The starting design was a 115-residue nanobody (VHH) that sat against a helical surface and a neighbouring loop of the enamine deaminase RidA from the Bacteroidota/Chlorobiota group. None of these binders was made or assayed; all structures and binding effects were computed.

Target sequence: MRIIQTENMLAPNGHYSQCIEHNGILYLSGQLPIDPQTKTIPRTISEQTILVLKNIASILHEAGSDKNNVLQGRIYIPSIKLWDEVNTVYSKFFGTHQPVRCIIPTNELHYGALIEIEVTAILKP

Starting nanobody: QLQLVESGGGLVQAGGSMRLSCAASRNIENYVMGWHRQAPGKQRELVAKIYWFLETYADSVKGRFTISRDNTKNTVYLQMNSLKVEDTAVYYCAARYVTAEDPYWGQGTQVTVSS

Predicted structure:
């Protein structure tokens, strides 16, 4: 088991790891749409979704992986009404790669976020 | 603090093509970059915007205009094809840091489409 923390992303603020690697599988913590530089959140759901995916891509890259090696995505949104806009961005990000997926309507997310995404991936071959 | 300089405008015949450029004074990776236009007597309207891989277009230009960016040159482009007289306007570059409320604006470049 290997604990992975990227230098260019926010350090975990709580009792969790950013990423754990075990047997070539990467378990990422849920990512919020927080800009690492300003520590603030974009206003719109589309911009938040892009930023979450950008944060995920950064962690994957540092861990020795990429978006094409994502196995599963779990998408947490406080209202199912947001799904169409989220899906537009999410599907463009992955392109022809289609990880298994679950969409979970929730109550309030931390910091007033409109989206959180959790992924499991594998190391690049 | 961020400065934007548009170029590439001018006179073009209907059906023609033109490419606008907008050079930024700093890195644009974390900005929502966009093109807006304002025809005489009309309100400024969004034409296209780009943030990372996501492109958004006004319905009136879909399929004819393409926005793109080159982060290594801090430059955003608008490729305008199949131009119509209705596309005549001053075109403005806009840049908004992704978490900010207000954009920076360029001074604009005139595009005139003649029949």

Numbering runs sequentially along each chain, not by an antibody scheme. The binder's CDR2 covered the helices: Tyr51 lay against the target's Glu47 and Ile50, Trp52 against its Ile50, Leu53, Lys54 and Phe93, Phe53 against its Val89, Lys92 and Phe93, and Leu54 against its Ile50. In CDR3, Tyr97, Val98 and Thr99 met the target loop between Asp35 and Pro42. Salt bridges joined binder Glu29, in CDR1, to target Lys54, and binder Arg96, in CDR3, to target Glu47.

Round 1, E29D+Y51L+L54Y — predicted call: far worse than the start. The mutations shortened the acid paired with target Lys54 and exchanged aromatic and aliphatic side chains at two positions touching target Ile50. The variant could not be placed reliably, so no single mutation could be blamed. The start remained the working design.

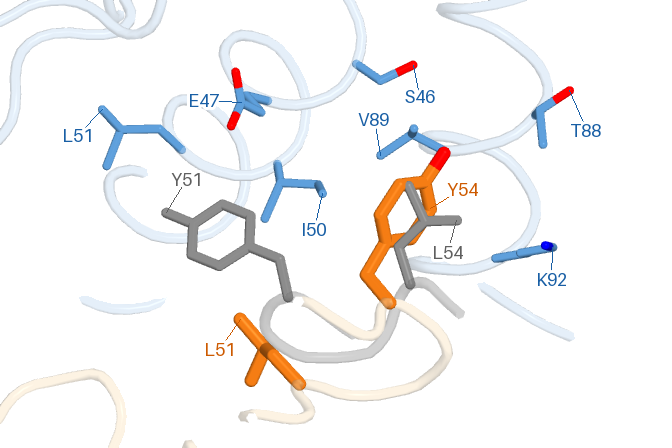
L54Y and Y51L near target Glu47, Ile50, Val89 and Lys92, with old side chains gray, new ones orange and target residues blue. Here and below, any dashes link polar atoms that lie close in one sampled model; the text follows the consensus of the predictions, so the two can differ.

In terms of predicted binding, Y51V in round 2 was a large step backward from the working design. The tyrosine had rested on target Glu47 and Ile50. No dependable pose emerged with valine, whose short, branched side chain probably could not reach across that surface.

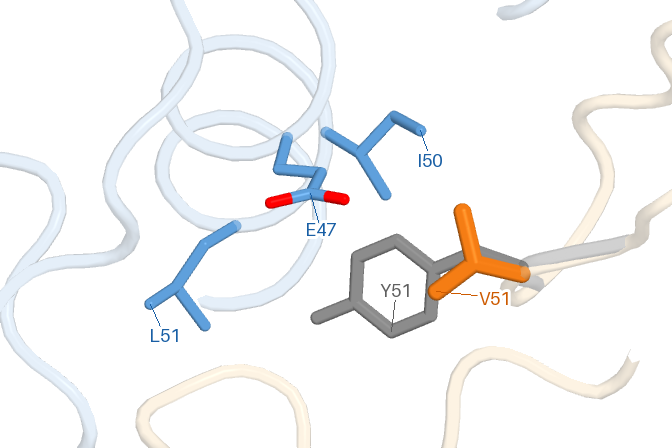
Y51V laid onto the earlier design's pose, beside target Glu47, Ile50 and Leu51.

Due to N30T in round 3, the modelled interaction was severely undermined. Asn30 of CDR1 had only grazed target Gln37 and Lys54, yet the threonine variant had no clear placement. Such faint contacts did not explain the size of the loss.

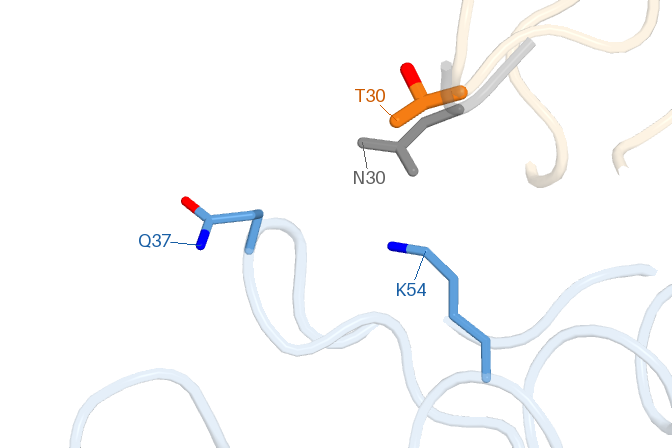
N30T with target Gln37 and Lys54.

The computed outcome of F53Y+R96N+T99V in round 4 was a less stable complex. The mutations added a hydroxyl to the ring facing target Val89 and Phe93, removed the charge paired with target Glu47, and deleted the hydroxyl from a residue hydrogen-bonded to target Thr40. Any of these could have hurt, and the new pose was uncertain.

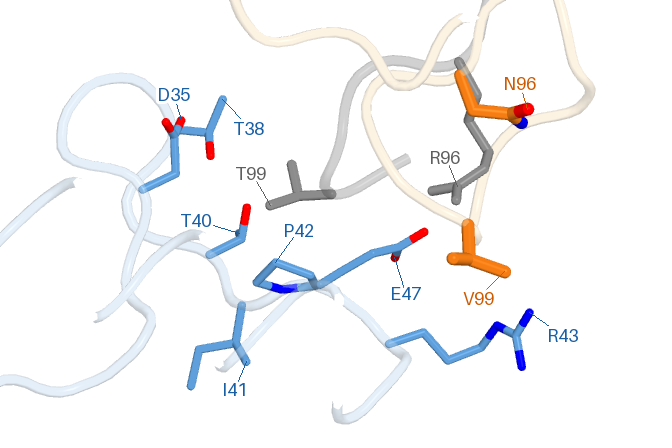
T99V and R96N overlaid on the earlier pose, near target Thr40, Ile41, Pro42 and Glu47.

Round 5, V32S+T56E+E101D — predicted call: far worse. Binder Val32 in CDR1 had just brushed target Glu47, while Thr56 in CDR2 and Glu101 in CDR3 had no consistent partner. The variant found no convincing position, and the old contacts offered little explanation.

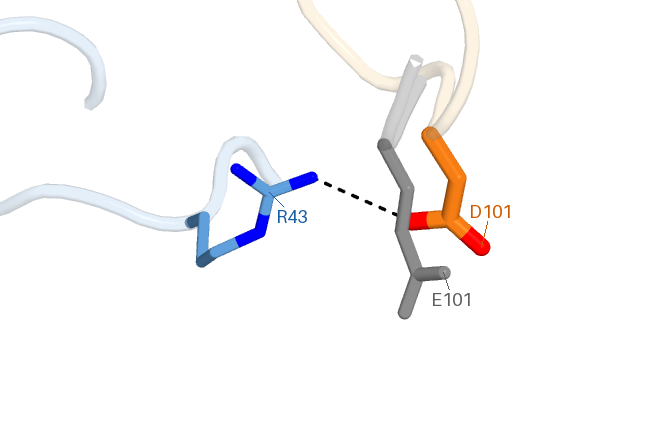
E101D with target Arg43.

For predicted binding, W52F+F53I+E55S in round 6 was a major setback. It shrank both CDR2 aromatics that touched target Phe93 and removed an acid at the fringe of target Lys92. Thinner hydrophobic coverage was a plausible cause, though there was no trustworthy pose to confirm it.

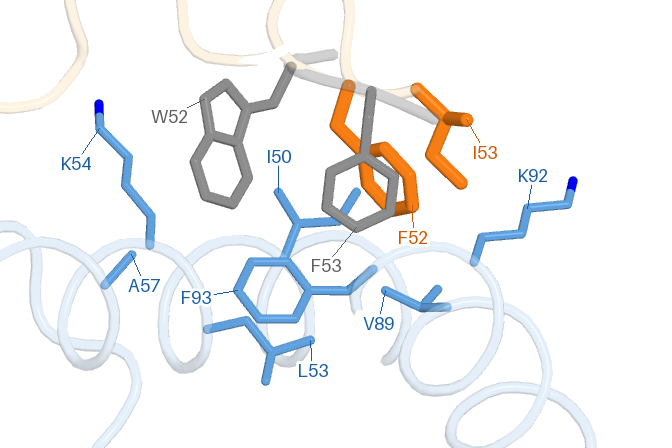
W52F and F53I among target Ile50, Leu53, Lys54, Val89, Lys92 and Phe93.

With F53I+L54F+T99S in round 7, the interaction was predicted to weaken. The binder lost its ring against target Val89, Lys92 and Phe93, gained one where leucine had met target Ile50, and gave up a methyl group beside the target loop. The variant's placement was unclear, and the effects could not be separated.

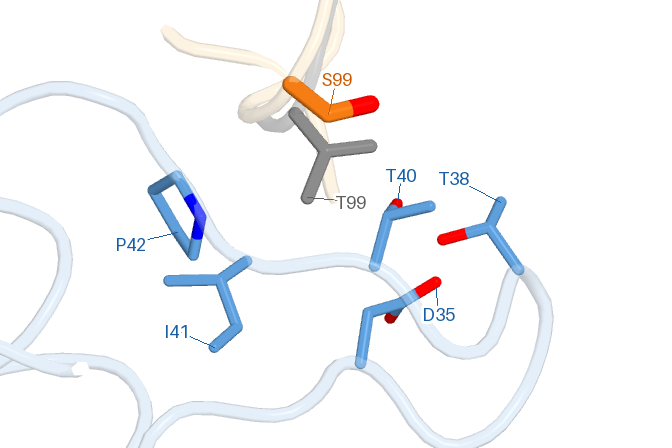
T99S superimposed on the earlier pose, near target Thr38, Thr40, Ile41 and Pro42.

The computed outcome of E55D in round 8 was a more stable complex. Where the CDR2 glutamate had hardly met target Lys92, aspartate formed a salt bridge with it. Binder Phe53 also gained contact with target Ile50, and binder Leu54 with target Lys92. Being one methylene shorter, aspartate probably held the charge in a better position and let the loop settle. E55D entered the working design.

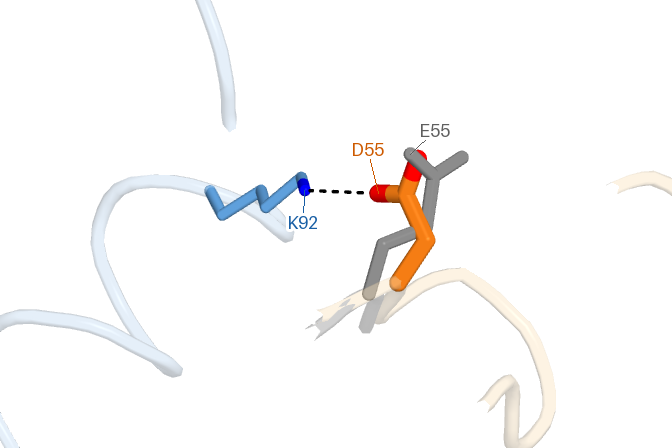
E55D with target Lys92.

Round 9, Y51M+F53M+T99Q — predicted call: far worse than the new working design. Flexible methionines replaced two rings lying on target Ile50, and a longer glutamine replaced the threonine now hydrogen-bonded to target Thr38 and Thr40. No reliable pose resulted, perhaps because these surfaces needed less mobile side chains.

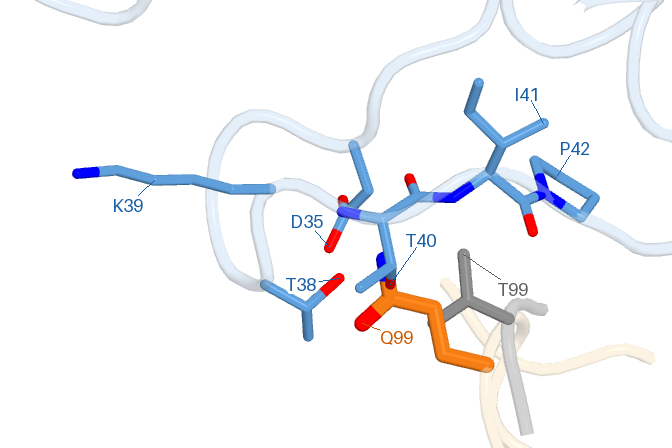
T99Q laid onto the earlier pose, along the target loop including Thr38, Thr40 and Pro42.

In terms of predicted binding, L54Y alone in round 10 was a long step backward. The leucine had nestled against target Ile50 and Lys92, whereas the tyrosine variant could not be positioned with confidence. The larger ring may have lacked room in CDR2 as it then stood.

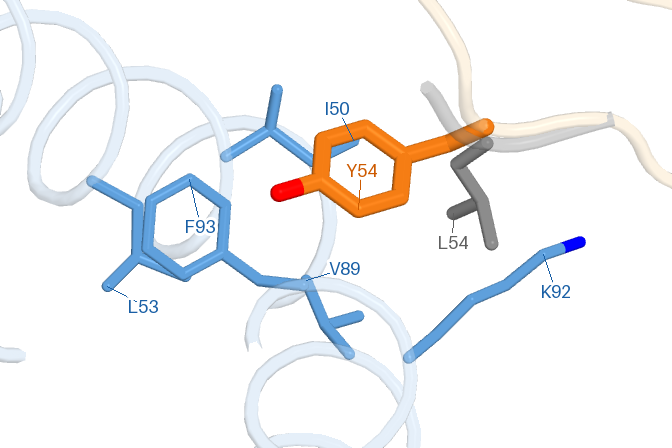
L54Y overlaid on the earlier pose, near target Ile50, Val89, Lys92 and Phe93.

Due to Y97R in round 11, the modelled interaction was undermined. The tyrosine had hydrogen-bonded to target Asp35 and Gln37 while leaning on Asp35 and Thr38. Arginine kept the bond to Gln37 and formed a salt bridge with Asp35, and binder Val98 reached target Glu47. The ring's packing was gone, however, and an ion pair apparently could not make up for it.

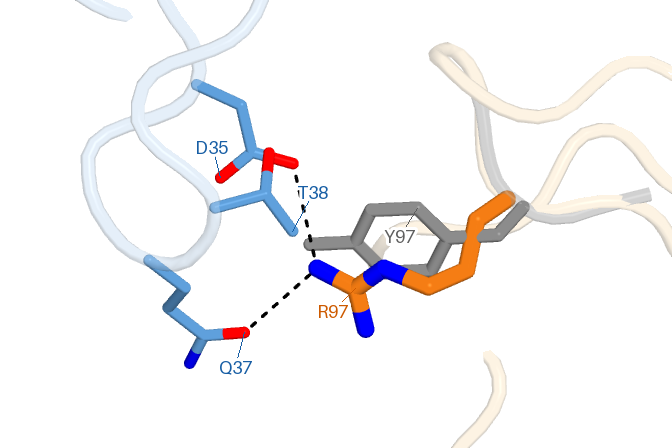
Y97R with target Asp35, Gln37 and Thr38.

The computed outcome of W52D+L54Y+E101D in round 12 was a stabilized complex. Binder Asp52 retained only target Lys54 among the tryptophan's partners, but binder Tyr54 spread over target Ile50, Thr88, Val89 and Lys92, and binder Phe53 picked up target Leu53. In CDR3, Asp101 made a salt bridge to target Arg43 that the glutamate had not made.

Since L54Y alone had been harmful, its effect depended on the accompanying mutations. Removing the bulky tryptophan may have let CDR2 accommodate the tyrosine, although no variant separated this from the new salt bridge. All three mutations joined E55D in the working design.

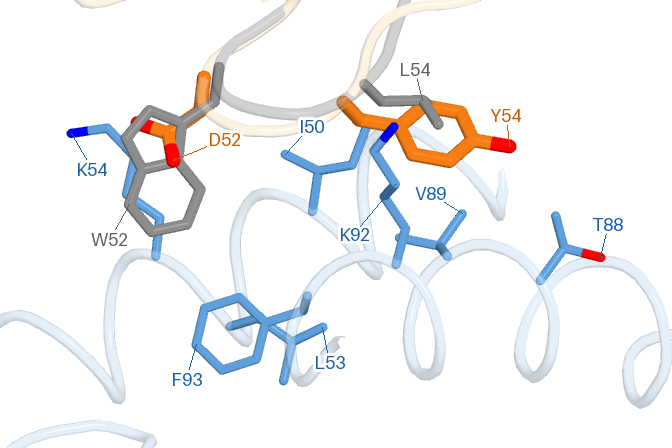
L54Y and W52D among target Ile50, Leu53, Lys54, Thr88, Val89 and Lys92.

Round 13, E29D+Y51L+D55P — predicted call: far worse than the updated working design. The set shortened the acid facing target Lys54, took a ring off target Ile50 and removed the charge paired with target Lys92. Proline could also have strained the CDR2 backbone, but the pose was too uncertain to tell.

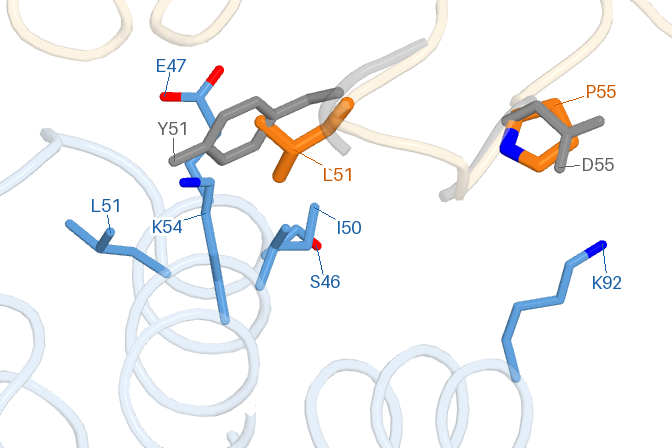
Y51L and D55P superimposed on the earlier pose, near target Glu47, Ile50 and Lys92.

For predicted binding, E29D alone in round 14 was neither a gain nor a loss. Aspartate preserved the salt bridge to target Lys54, so either acid seemed to serve. This suggested that the damage in round 13, and perhaps round 1, came from the other mutations. The working design kept Glu29.

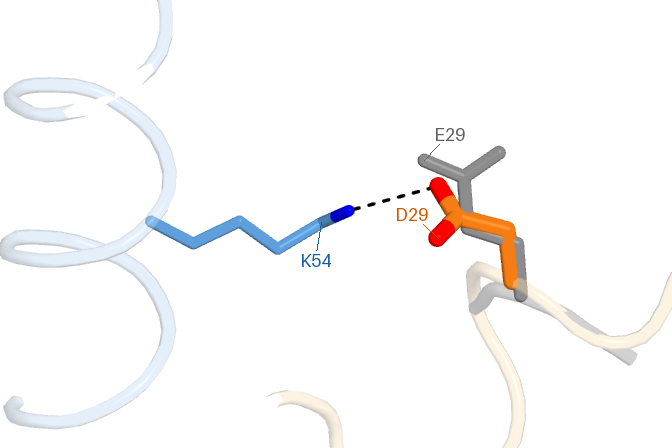
E29D with target Lys54.

With N30D+Y51W+Y97R in round 15, the modelled interaction was greatly weakened. Binder Asp30 gained a hydrogen bond to target Gln37, and Trp51 extended beyond target Ile50 to the target's Glu47, Leu51 and Lys54. Binder Asp55 added a backbone hydrogen bond with target Lys92, and binder Val98 touched target Glu47. However, binder Glu29 lost its salt bridge to target Lys54, possibly disturbed by the tryptophan, and Arg97 traded the tyrosine's network for a salt bridge to target Asp35. The added contacts apparently mattered less than those lost.

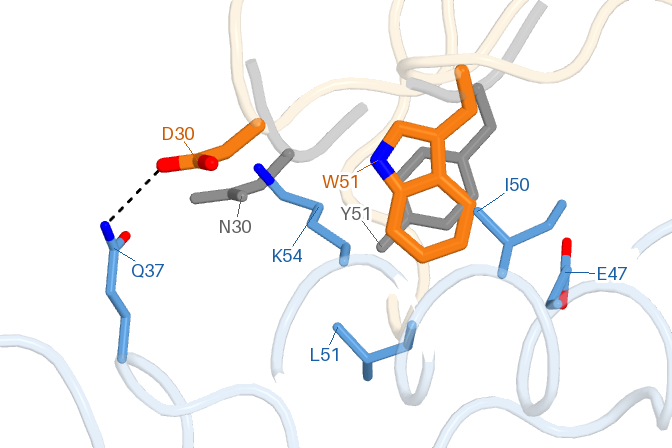
Y51W and N30D near target Gln37, Glu47, Ile50, Leu51 and Lys54.

The computed outcome of Y97L+T99H+D101Q in round 16 was a strongly destabilized complex. Binder Leu97 made no lasting contact, His99 held only target Thr40, and neutral Gln101 lost the link to target Arg43, which now lay close to the like charge of binder Arg96. Binder Tyr51 regained target Glu47, but binder Phe53 left target Lys92. A broad loosening of CDR3 from the target loop was the likely cause.

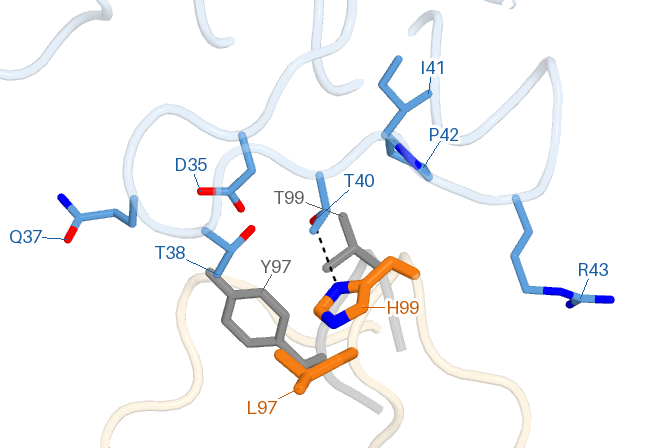
T99H and Y97L beside target Asp35, Gln37, Thr38, Thr40 and Pro42.

Round 17, F53I — predicted call: worse. The phenylalanine had nestled among target Ile50, Leu53, Val89, Lys92 and Phe93, whereas isoleucine made only a backbone hydrogen bond to that lysine. Hydrophobic character alone seemed insufficient without the ring's reach and flat face.

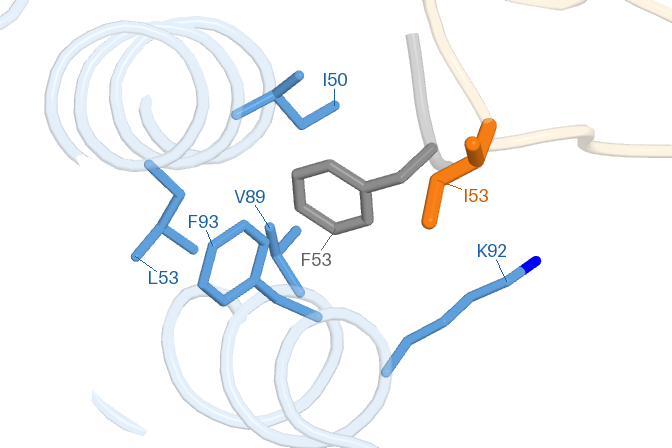
F53I among target Ile50, Leu53, Val89, Lys92 and Phe93.

In terms of predicted binding, Y51W+F53I+Y54L in round 18 fell far behind the working design. It enlarged one ring on target Ile50 and removed the two that also covered target Val89 and Lys92. No credible pose remained, and the loss exceeded that from F53I alone, suggesting that at least one other mutation contributed.

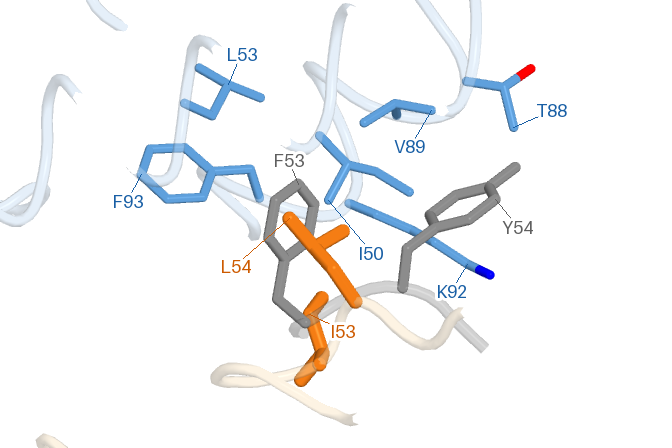
F53I and Y54L near target Ile50, Thr88, Val89, Lys92 and Phe93.

Due to D55Y in round 19, the modelled interaction was badly undermined. A large neutral ring replaced the aspartate paired with target Lys92, leaving no well-defined placement. Together with round 8, this pointed to a preference for a short acid at this position.

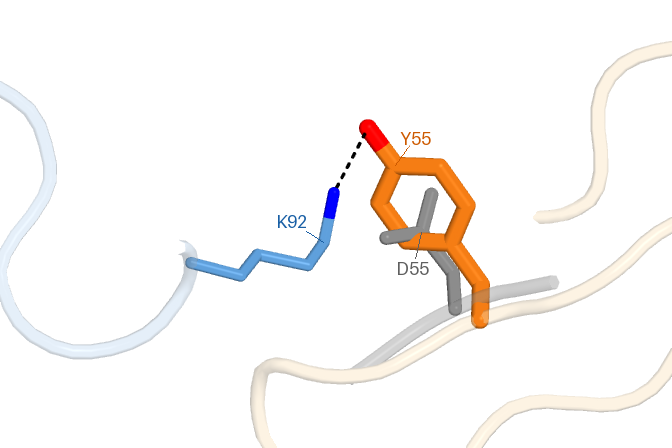
D55Y with target Lys92.

The best design overall was the one from round 12, carrying W52D+L54Y+E55D+E101D. It was predicted to bind far better than the start, with moderate confidence in its modelled interface.

Final nanobody: QLQLVESGGGLVQAGGSMRLSCAASRNIENYVMGWHRQAPGKQRELVAKIYDFYDTYADSVKGRFTISRDNTKNTVYLQMNSLKVEDTAVYYCAARYVTADDPYWGQGTQVTVSS

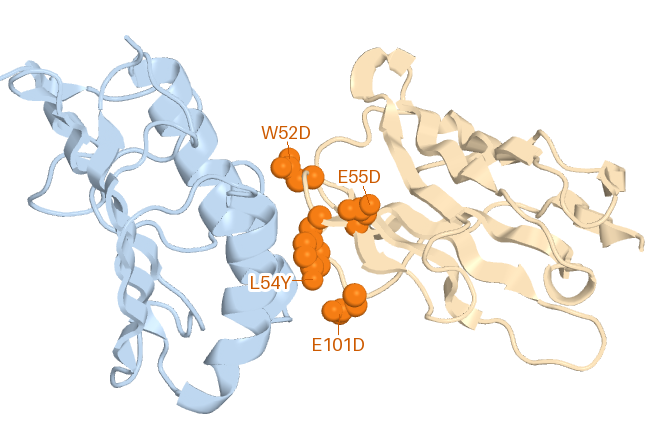
The whole final complex, with the target pale blue, the binder pale orange and side chains that differ from the start as orange spheres.

On the target's helices, the predictions favored an aromatic CDR2: Tyr51 on target Ile50, Phe53 in the hydrophobic patch around target Leu53, Val89 and Phe93, and Tyr54 reaching target Thr88. The last was favored only in the company of binder Asp52 and Asp101. On the target loop, they favored binder Tyr97 and Thr99, which combined hydrogen bonding with close packing, while Val98 rested on target Pro42. Around these contacts they favored complementary charges on the binder: Asp55 for target Lys92, either acid at position 29 for target Lys54 and, though never varied alone, Asp101 for target Arg43 and Arg96 for target Glu47.

The predictions argued against replacing the binder's rings with valine at 51, isoleucine at 53 or arginine at 97, and against tyrosine at 55 or threonine at 30. Every combination that altered Tyr51 or Thr99 also fared worse, as did those placing a ring at 54 while Trp52 remained.